The nanobody in this run covered a surface of microtubule-actin cross-linking factor 1 made from an extended stretch near the start of the target chain, a neighbouring helical face and a loop rich in aspartate. The patch mixed exposed backbone and hydrophobic side chains with acidic groups and a few arginines.

Target sequence: GPGGHMANFDFDVWRKKYMRWMNHKKSRVMDFFRRIDKDQDGKITRQEFIDGILASKFPTTKLEMTAVADIFDRDGDGYIDYYEFVAALHP

Starting nanobody: EVQLVESGGGLVQTGDSLRLSCAASGSTEPFLLMAWFRQAPGKQRELVARVLSSGTTLYADFAKVRFTISRDTAKQTVYLQMSSLRPEDTAVYYCAVLHGLRYYWGQGTQVTVSS

This is the structural model for those sequences.
Amino acid sequence: GPGGHMANFDFDVWRKKYMRWMNHKKSRVMDFFRRIDKDQDGKITRQEFIDGILASKFPTTKLEMTAVADIFDRDGDGYIDYYEFVAALHP
Amino acid sequence: EVQLVESGGGLVQTGDSLRLSCAASGSTEPFLLMAWFRQAPGKQRELVARVLSSGTTLYADFAKVRFTISRDTAKQTVYLQMSSLRPEDTAVYYCAVLHGLRYYWGQGTQVTVSS
């Protein structure tokens, strides 16, 4: 639309919302990702990461999840190290 | 702070090529990720392509054949070479970078492809 400017994404703002939401649900983030990780190797695909959080009904968007996934797909190989993601939620 | 200046948009004909440029400033280190997104009227903003400081790229399916992303690390500049343009490519094209834990957006450059 007109103007074209969109607010910059800030992971610190996003993670505080995510942690508040998970705490309200009484859910542990590490347990959530372990259930997705079929091989239990500490990694899940970029798509599993995005789809998993969106399916959990946390109020976020695909655009925000693209940004989060880009932050944690460190090698650009299409995999997320969710141990590193969980550590970043608790700086 | 991080600032992004896109250029290279304009009005072109079906079949033409365009090269978009985006100069990024505000960091002494190479940006981990530089990207192009686009937003057509009435549609959601969508990824076109991104490139990491390593050179690794990712393209949206619609862009894989006709568009090429590249970067010049010394200039902190990312490019999008668009070929065989179609009216469906009409959109505002936005530059984006990842710096630290923040994604930053440019103001966008209009690309209009007439039949």
């Amino acid at each position: 639309g007109p103007g074209g400017h969109m607010a910059n994404f800030d992971f610190d703002v996003w993670r505080k919302k995510y942690m508040r939401w998970m705490n309200h649900k009484k859910s542990r983030v590490m347990d959530f990702f372990r259930r997705i990780d079929k091989d239990q190797d500490g990694k899940i695909t970029r798509q599993e990461f995005i789809d998993g959080i969106l399916a959990s009904k946390f109020p976020t968007t695909k655009l925000e999840m693209t940004a989060v996934a880009d932050i944690f797909d460190r090698d650009g190989d299409g995999y997320i190290d969710y141990y590193e993601f969980v550590a970043a939620l608790h700086p | 702070e991080v600032q992004l200046v896109e250029s290279g948009g304009g009005l072109v004909q079906t079949g033409d090529s365009l090269r978009l440029s985006c100069a990024a400033s505000g960091s002494t280190e190479p940006f981990l990720l530089m990207a192009w997104f686009r937003q057509a009227p009435g549609k959601q903003r969508e990824l076109v392509a991104r490139v990491l400081s390593s050179g690794t790229t990712l393209y949206a399916d619609f862009a894989k054949v006709r568009f090429t992303i590249s970067r010049d690390t010394a200039k902190q500049t990312v490019y999008l070479q668009m070929s065989s343009l179609r009216p469906e490519d009409t959109a505002v094209y936005y530059c984006a970078v990842l710096h630290g834990l923040r994604y930053y957006w440019g103001q966008g450059t209009q690309v209009t492809v007439s039949s």

The structures were all models, and computation, not experiment, decided whether a substitution strengthened binding, weakened it or left it alone. Residues are numbered sequentially along each chain, without an antibody numbering scheme. Each variant was made from the best design at that point, called the parent sequence, and compared with it.

In the starting model, the nanobody's CDR3 ran alongside the target's extended stretch, making backbone hydrogen bonds to Phe9 and Phe11. CDR1 reached the target's Asp70, CDR2 faced the acidic loop around Gly76, and framework residues lay against the target's Met6 and Leu63.

## Leucine 101 to arginine

The first variant changed leucine 101 to arginine in CDR3. The leucine had rested against the target's Phe11, and the two backbones shared a hydrogen bond. Predicted affinity rose, and this variant became the parent sequence.

Arg101 kept both interactions and also reached the target's Ile71. Arginine has a long aliphatic stem that can lie across hydrophobic residues, and the extra reach may have helped. Its charge came close to the target's Arg74, but any repulsion was evidently tolerated.

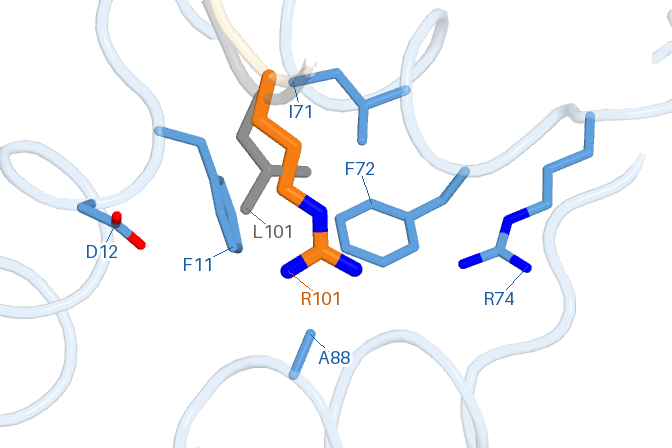
Leucine 101 to arginine, with the old side chain in gray, the new one in orange and target residues, including Phe11, Ile71 and Arg74, in blue. Throughout, dashed lines are the polar contacts of just the one model drawn; the text counts only contacts that most of the models share.

## Arginine 101 to glutamine

The same position was then changed from arginine 101 to glutamine. The arginine had touched the target's Phe11 and Ile71 while lying near Arg74. The modelled interaction got weaker, so the arginine stayed.

Gln101 preserved the backbone hydrogen bond and both hydrophobic contacts, with no like charge beside Arg74, so the contacts did not explain the loss. Arginine may have covered the patch more fully, or its charge may have suited the generally acidic surroundings.

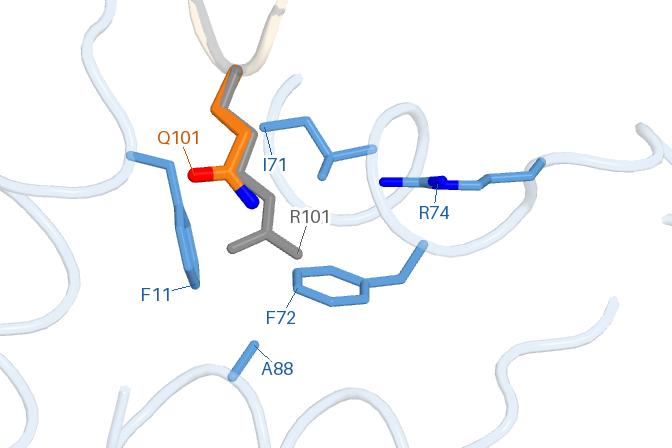
Arginine 101 to glutamine, shown with the target's Phe11, Ile71 and Arg74.

## Tyrosine 103 to phenylalanine

In CDR3, tyrosine 103 to phenylalanine removed a single hydroxyl. The tyrosine had lain against the target's Phe9, Ala67 and Asp70, hydrogen bonding to Asp70 through its side chain and to Phe9 through its backbone. Predicted affinity fell sharply, and the variant was dropped.

Phe103 held the same ring contacts and backbone bond but could not hydrogen bond to Asp70, and the nanobody's Arg101 lost touch with Ile71. The hydroxyl probably gave a partly covered carboxylate a partner and helped hold CDR3 in place.

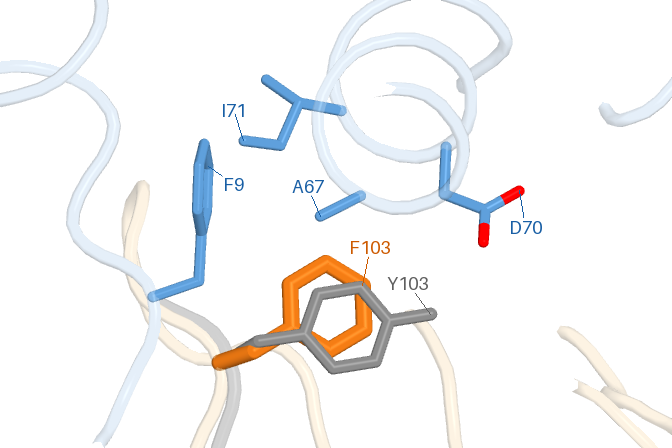
Tyrosine 103 to phenylalanine, with the target's Phe9, Ala67, Asp70 and Ile71.

## Leucine 52 to phenylalanine and threonine 56 to serine

Two CDR2 substitutions came together, leucine 52 to phenylalanine and threonine 56 to serine. Both original residues had only grazed the target's loop at Asp75 and Gly76, and the leucine also brushed Arg74. Predicted affinity was lower, and neither was kept.

Both new side chains met Gly76, and the nanobody's Ser56 and Ser54 hydrogen bonded to the backbone of Asp75. Its Leu32 and Arg50 also gained contacts with the target's Arg74 and Asp70, respectively. However, Arg50 lost its salt bridge to Asp73, and the framework lost contacts with the target's Leu63 and Thr66. The binder may have shifted toward the loop at the expense of the helix, though neither substitution could be blamed alone.

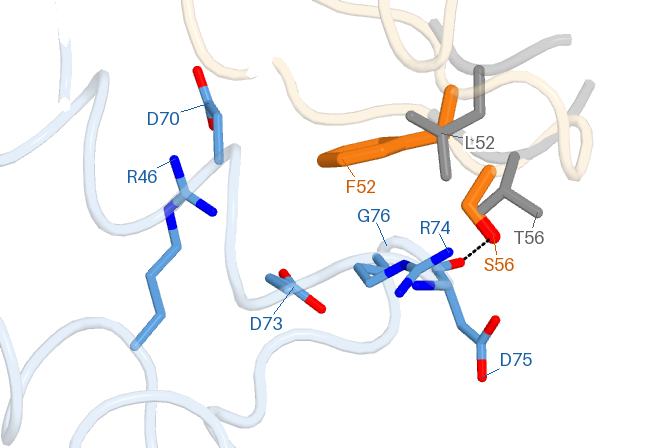
Leucine 52 to phenylalanine and threonine 56 to serine, beside the target's Asp73, Arg74, Asp75 and Gly76.

## Tyrosine 103 to glutamine

Tyrosine 103 to glutamine replaced the ring that sat against the target's Phe9, Ala67 and Asp70. The modelled interaction became much weaker, and the parent sequence was retained.

The variant could not be placed reliably on the target, so its contacts were unknown. Glutamine can donate a hydrogen bond, but it presumably lacked the reach and flat surface that let tyrosine bridge the extended stretch and the helix.

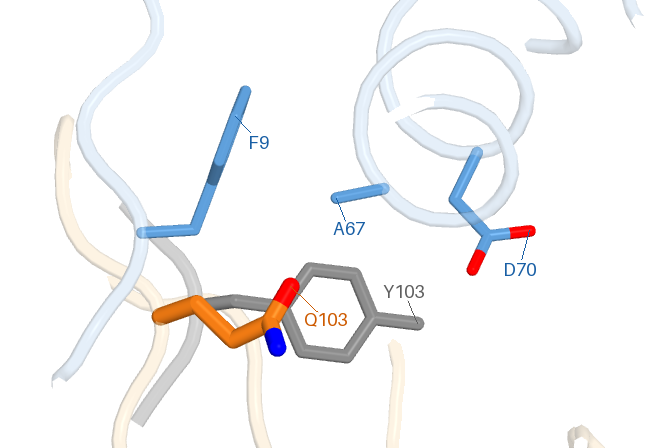
Tyrosine 103 to glutamine, with the variant laid onto the parent's pose near the target's Phe9, Ala67 and Asp70.

## Tyrosine 104 to serine

One position further along CDR3, tyrosine 104 to serine altered a residue that had leaned on the target's Asn8. Predicted affinity fell, and the tyrosine remained.

Ser104 hardly reached Asn8. The likeliest cost was the surface that the ring had covered, although a bulky residue here might also have supported the shape of CDR3.

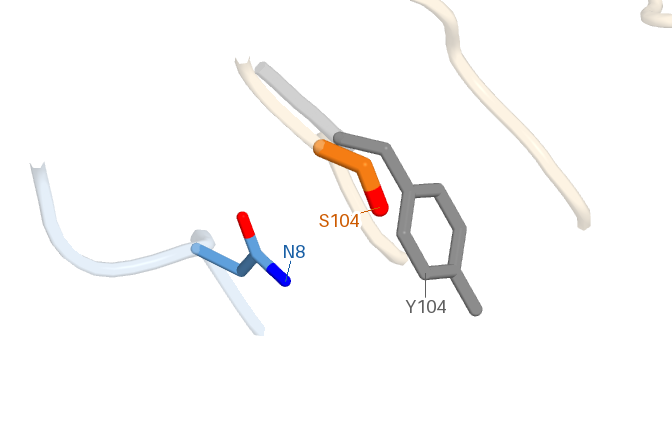
Tyrosine 104 to serine, next to the target's Asn8.

## Tyrosine 104 to phenylalanine

The next variant changed tyrosine 104 to phenylalanine, again at the contact with the target's Asn8. Predicted affinity was essentially unchanged, and the parent sequence stood.

Phe104 lay against Asn8 as the tyrosine had. Taken with the serine result, this suggested that the ring mattered here and the hydroxyl was dispensable, unlike the hydroxyl at position 103.

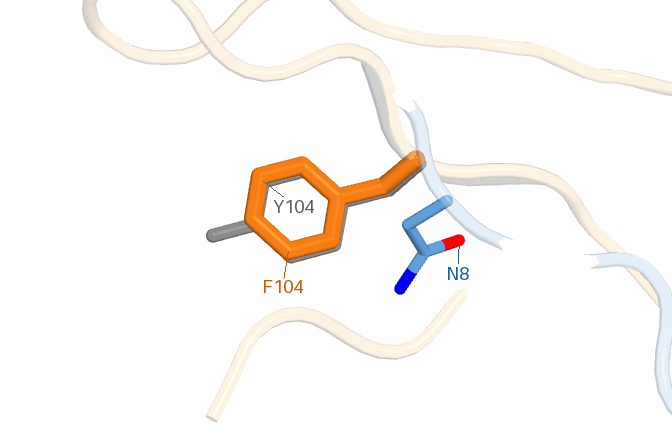
Tyrosine 104 to phenylalanine, with the target's Asn8.

## Threonine 56 to asparagine

In CDR2, threonine 56 to asparagine replaced a side chain in marginal contact with the target's Asp75 and Gly76. The modelled interaction stayed about as strong, and the substitution was not carried forward.

Asn56 settled against Gly76, while a salt bridge between the nanobody's Arg50 and the target's Asp70 disappeared. These changes may have offset each other, or both may have been too minor to matter.

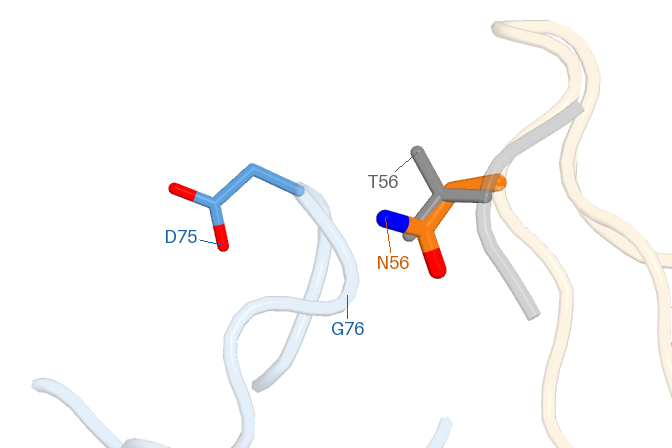
Threonine 56 to asparagine, near the target's Asp75 and Gly76.

## Leucine 33 to arginine

Leucine 33 to arginine changed the CDR1 residue that rested on the target's Asp70. Predicted affinity held roughly level, so the leucine stayed.

Arg33 hydrogen bonded to the backbone of the target's Asp70 and Ile71 and touched Ile71 and Arg74, bringing like charges together. The nanobody's Leu58 and Gln107 picked up contacts with the target's Gly76 and His5, but its Phe37 and Arg45 lost contacts with the helix carrying Leu63 and Thr66. The gains and losses appeared to cancel.

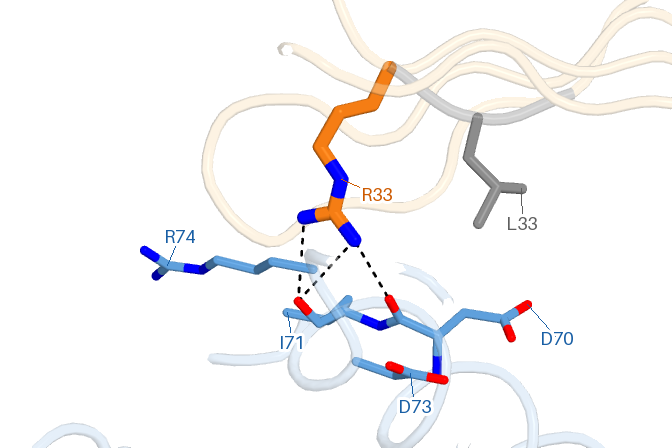
Leucine 33 to arginine, with the target's Asp70, Ile71 and Arg74.

## Arginine 101 to valine

Arginine 101 to valine returned to the CDR3 side chain lying over the target's Phe11 and Ile71, near Arg74. Predicted affinity was far lower, and the arginine was kept.

Val101 still touched both hydrophobic residues and made the backbone bond to Phe11, so the contacts alone did not account for so large a loss. As with glutamine, reduced length or the missing charge could have been responsible, and valine's short, branched shape may have fitted especially poorly.

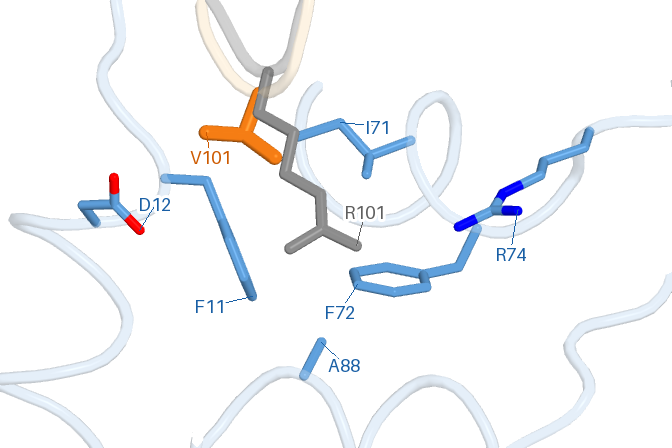
Arginine 101 to valine, shown with the target's Phe11, Ile71 and Arg74.

## Tyrosine 103 to serine

Tyrosine 103 to serine put a small hydroxyl-bearing residue where the tyrosine had contacted the target's Phe9, Ala67 and Asp70. There was a large fall in predicted affinity, and the variant was discarded.

No dependable model of the complex emerged. A hydroxyl so close to the backbone probably could not reach Asp70 or fill the space left by the ring. The substitutions at this position together implied that both ring and hydroxyl were needed.

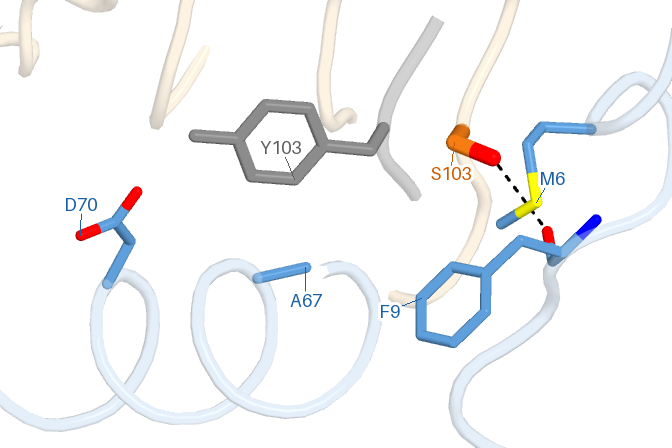
Tyrosine 103 to serine, with the target's Met6, Phe9, Ala67 and Asp70.

## Threonine 56 to lysine and arginine 102 to lysine

This variant combined threonine 56 to lysine in CDR2 with arginine 102 to lysine in CDR3. The threonine had skimmed the target's Asp75 and Gly76, while the arginine had lain against Asp10 and formed a salt bridge with it. The modelled interaction got stronger, and both substitutions entered the parent sequence.

Lys56 touched Gly76 and hydrogen bonded to the backbone of Asp75, and Lys102 maintained the interactions with Asp10. The nanobody's Arg50 lost its salt bridge to Asp70. A long, positive side chain plausibly suited the acidic loop, but neither substitution was tested alone, so the gain belonged to the pair.

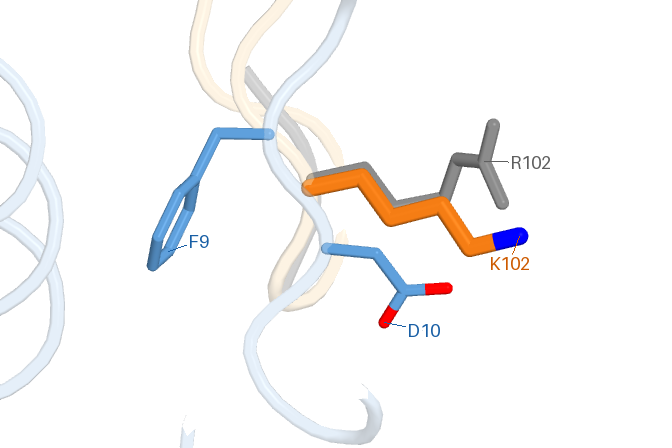
Arginine 102 to lysine, beside the target's Phe9 and Asp10.

## Arginine 50 to lysine

Arginine 50 to lysine altered a CDR2 residue that had formed a salt bridge with the target's Asp73 while sitting close to the like charge of Arg46. Predicted affinity was higher, and this became the new parent sequence.

Lys50 paired with Asp70 instead and remained near Arg46. The nanobody's Leu52 gained contact with the target's Asp75, and its Leu58 lost contact with Arg46. With charge conserved, the smaller tip of lysine may simply have fitted better among these charged groups and let CDR2 settle against the loop.

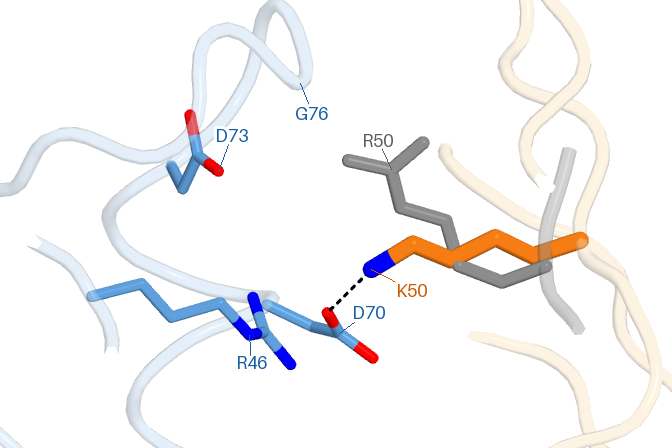
Arginine 50 to lysine, among the target's Arg46, Asp70, Asp73 and Gly76.

## Leucine 52 to valine and lysine 56 to asparagine

Leucine 52 to valine was paired with lysine 56 to asparagine. The leucine had rested on the target's Asp75, and the lysine had hydrogen bonded to the backbone of Asp75 and Gly76. Predicted affinity went down, so both parent residues stayed.

Val52 touched Gly76 in place of Asp75, and Asn56 kept only the bond to Asp75. Shorter side chains and the loss of a positive charge may have loosened the hold on the acidic loop, though the two effects could not be separated.

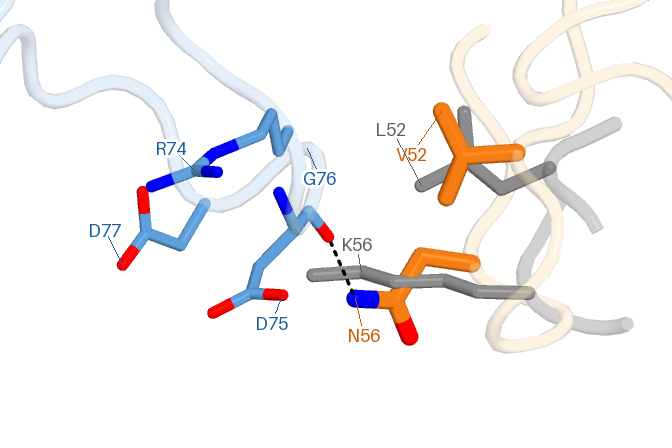
Leucine 52 to valine and lysine 56 to asparagine, along the target's Arg74, Asp75, Gly76 and Asp77.

## Leucine 33 to isoleucine

In CDR1, leucine 33 to isoleucine reshaped the side chain touching the target's Asp70. Predicted affinity barely moved, and the parent sequence was left as it was.

Ile33 made the same contact. Since arginine had also been tolerated, this position seemed to place few demands on side-chain shape.

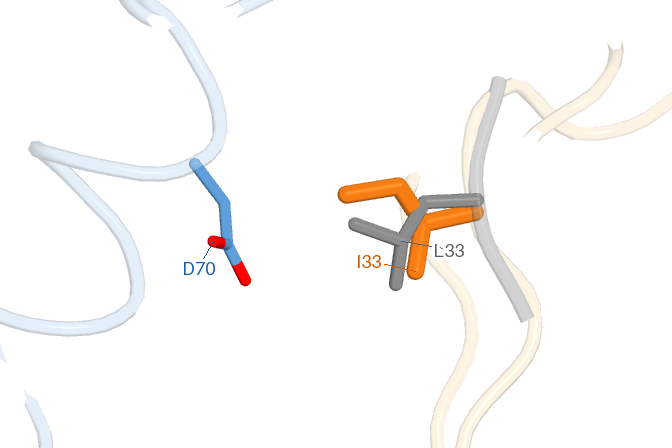
Leucine 33 to isoleucine, against the target's Asp70.

## Lysine 102 to isoleucine

Lysine 102 to isoleucine replaced the CDR3 residue that touched the target's Asp10 and formed a salt bridge with it. The modelled interaction was of similar strength, and the lysine was retained.

Ile102 still lay against Asp10 but had no charge to pair with it. The salt bridge therefore seemed to contribute little, as is common for ion pairs accessible to water.

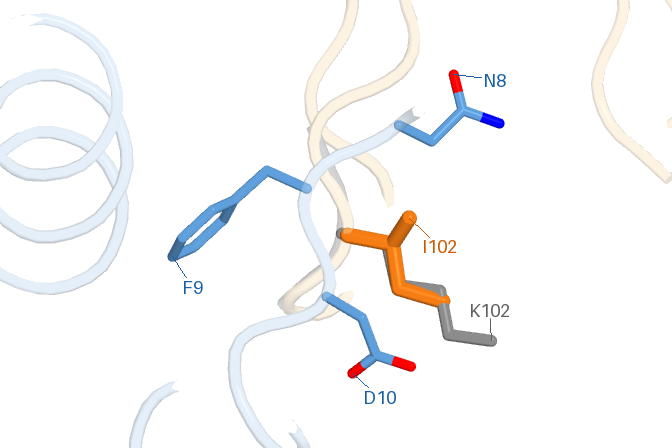
Lysine 102 to isoleucine, with the target's Asn8, Phe9 and Asp10.

## The resulting design

The best design overall carried arginine 50 to lysine, threonine 56 to lysine, leucine 101 to arginine and arginine 102 to lysine. Its predicted affinity was much higher than that of the starting nanobody, and its interface was modelled with confidence.

Final nanobody: EVQLVESGGGLVQTGDSLRLSCAASGSTEPFLLMAWFRQAPGKQRELVAKVLSSGKTLYADFAKVRFTISRDTAKQTVYLQMSSLRPEDTAVYYCAVLHGRKYYWGQGTQVTVSS

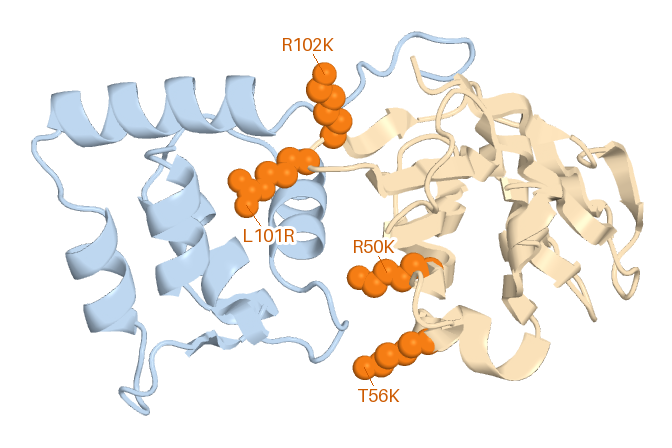
The whole final complex, with the target in pale blue, the nanobody in pale orange and the side chains that differ from the start as orange spheres.

The predictions favored a binder whose CDR3 paired with the target's backbone at Phe9 and Phe11, with tyrosine at position 103 to lie against Phe9 and Ala67 and hydrogen bond to Asp70. At 101 they favored arginine, which in the final model reached across the target's Phe11, Ile71 and Phe72, and at 104 an aromatic ring against Asn8. In CDR2 they favored lysine at 50, paired with the target's Asp70, and the combination of Leu52 and Lys56 at the loop around Asp75 and Gly76. The nanobody's Phe37, Arg45, Tyr94 and Trp105 completed the interface over the target's Met6, Leu63 and Thr66, but were never varied. Positions 33 and 102 accepted both charged and aliphatic residues.

The changes to avoid, by these predictions, were removing either the ring or the hydroxyl of the binder's Tyr103, shortening Arg101 to a neutral residue, trimming the ring from position 104, and remodelling CDR2 or CDR1 in the expectation that new contacts would be enough when others were lost along the target's helix.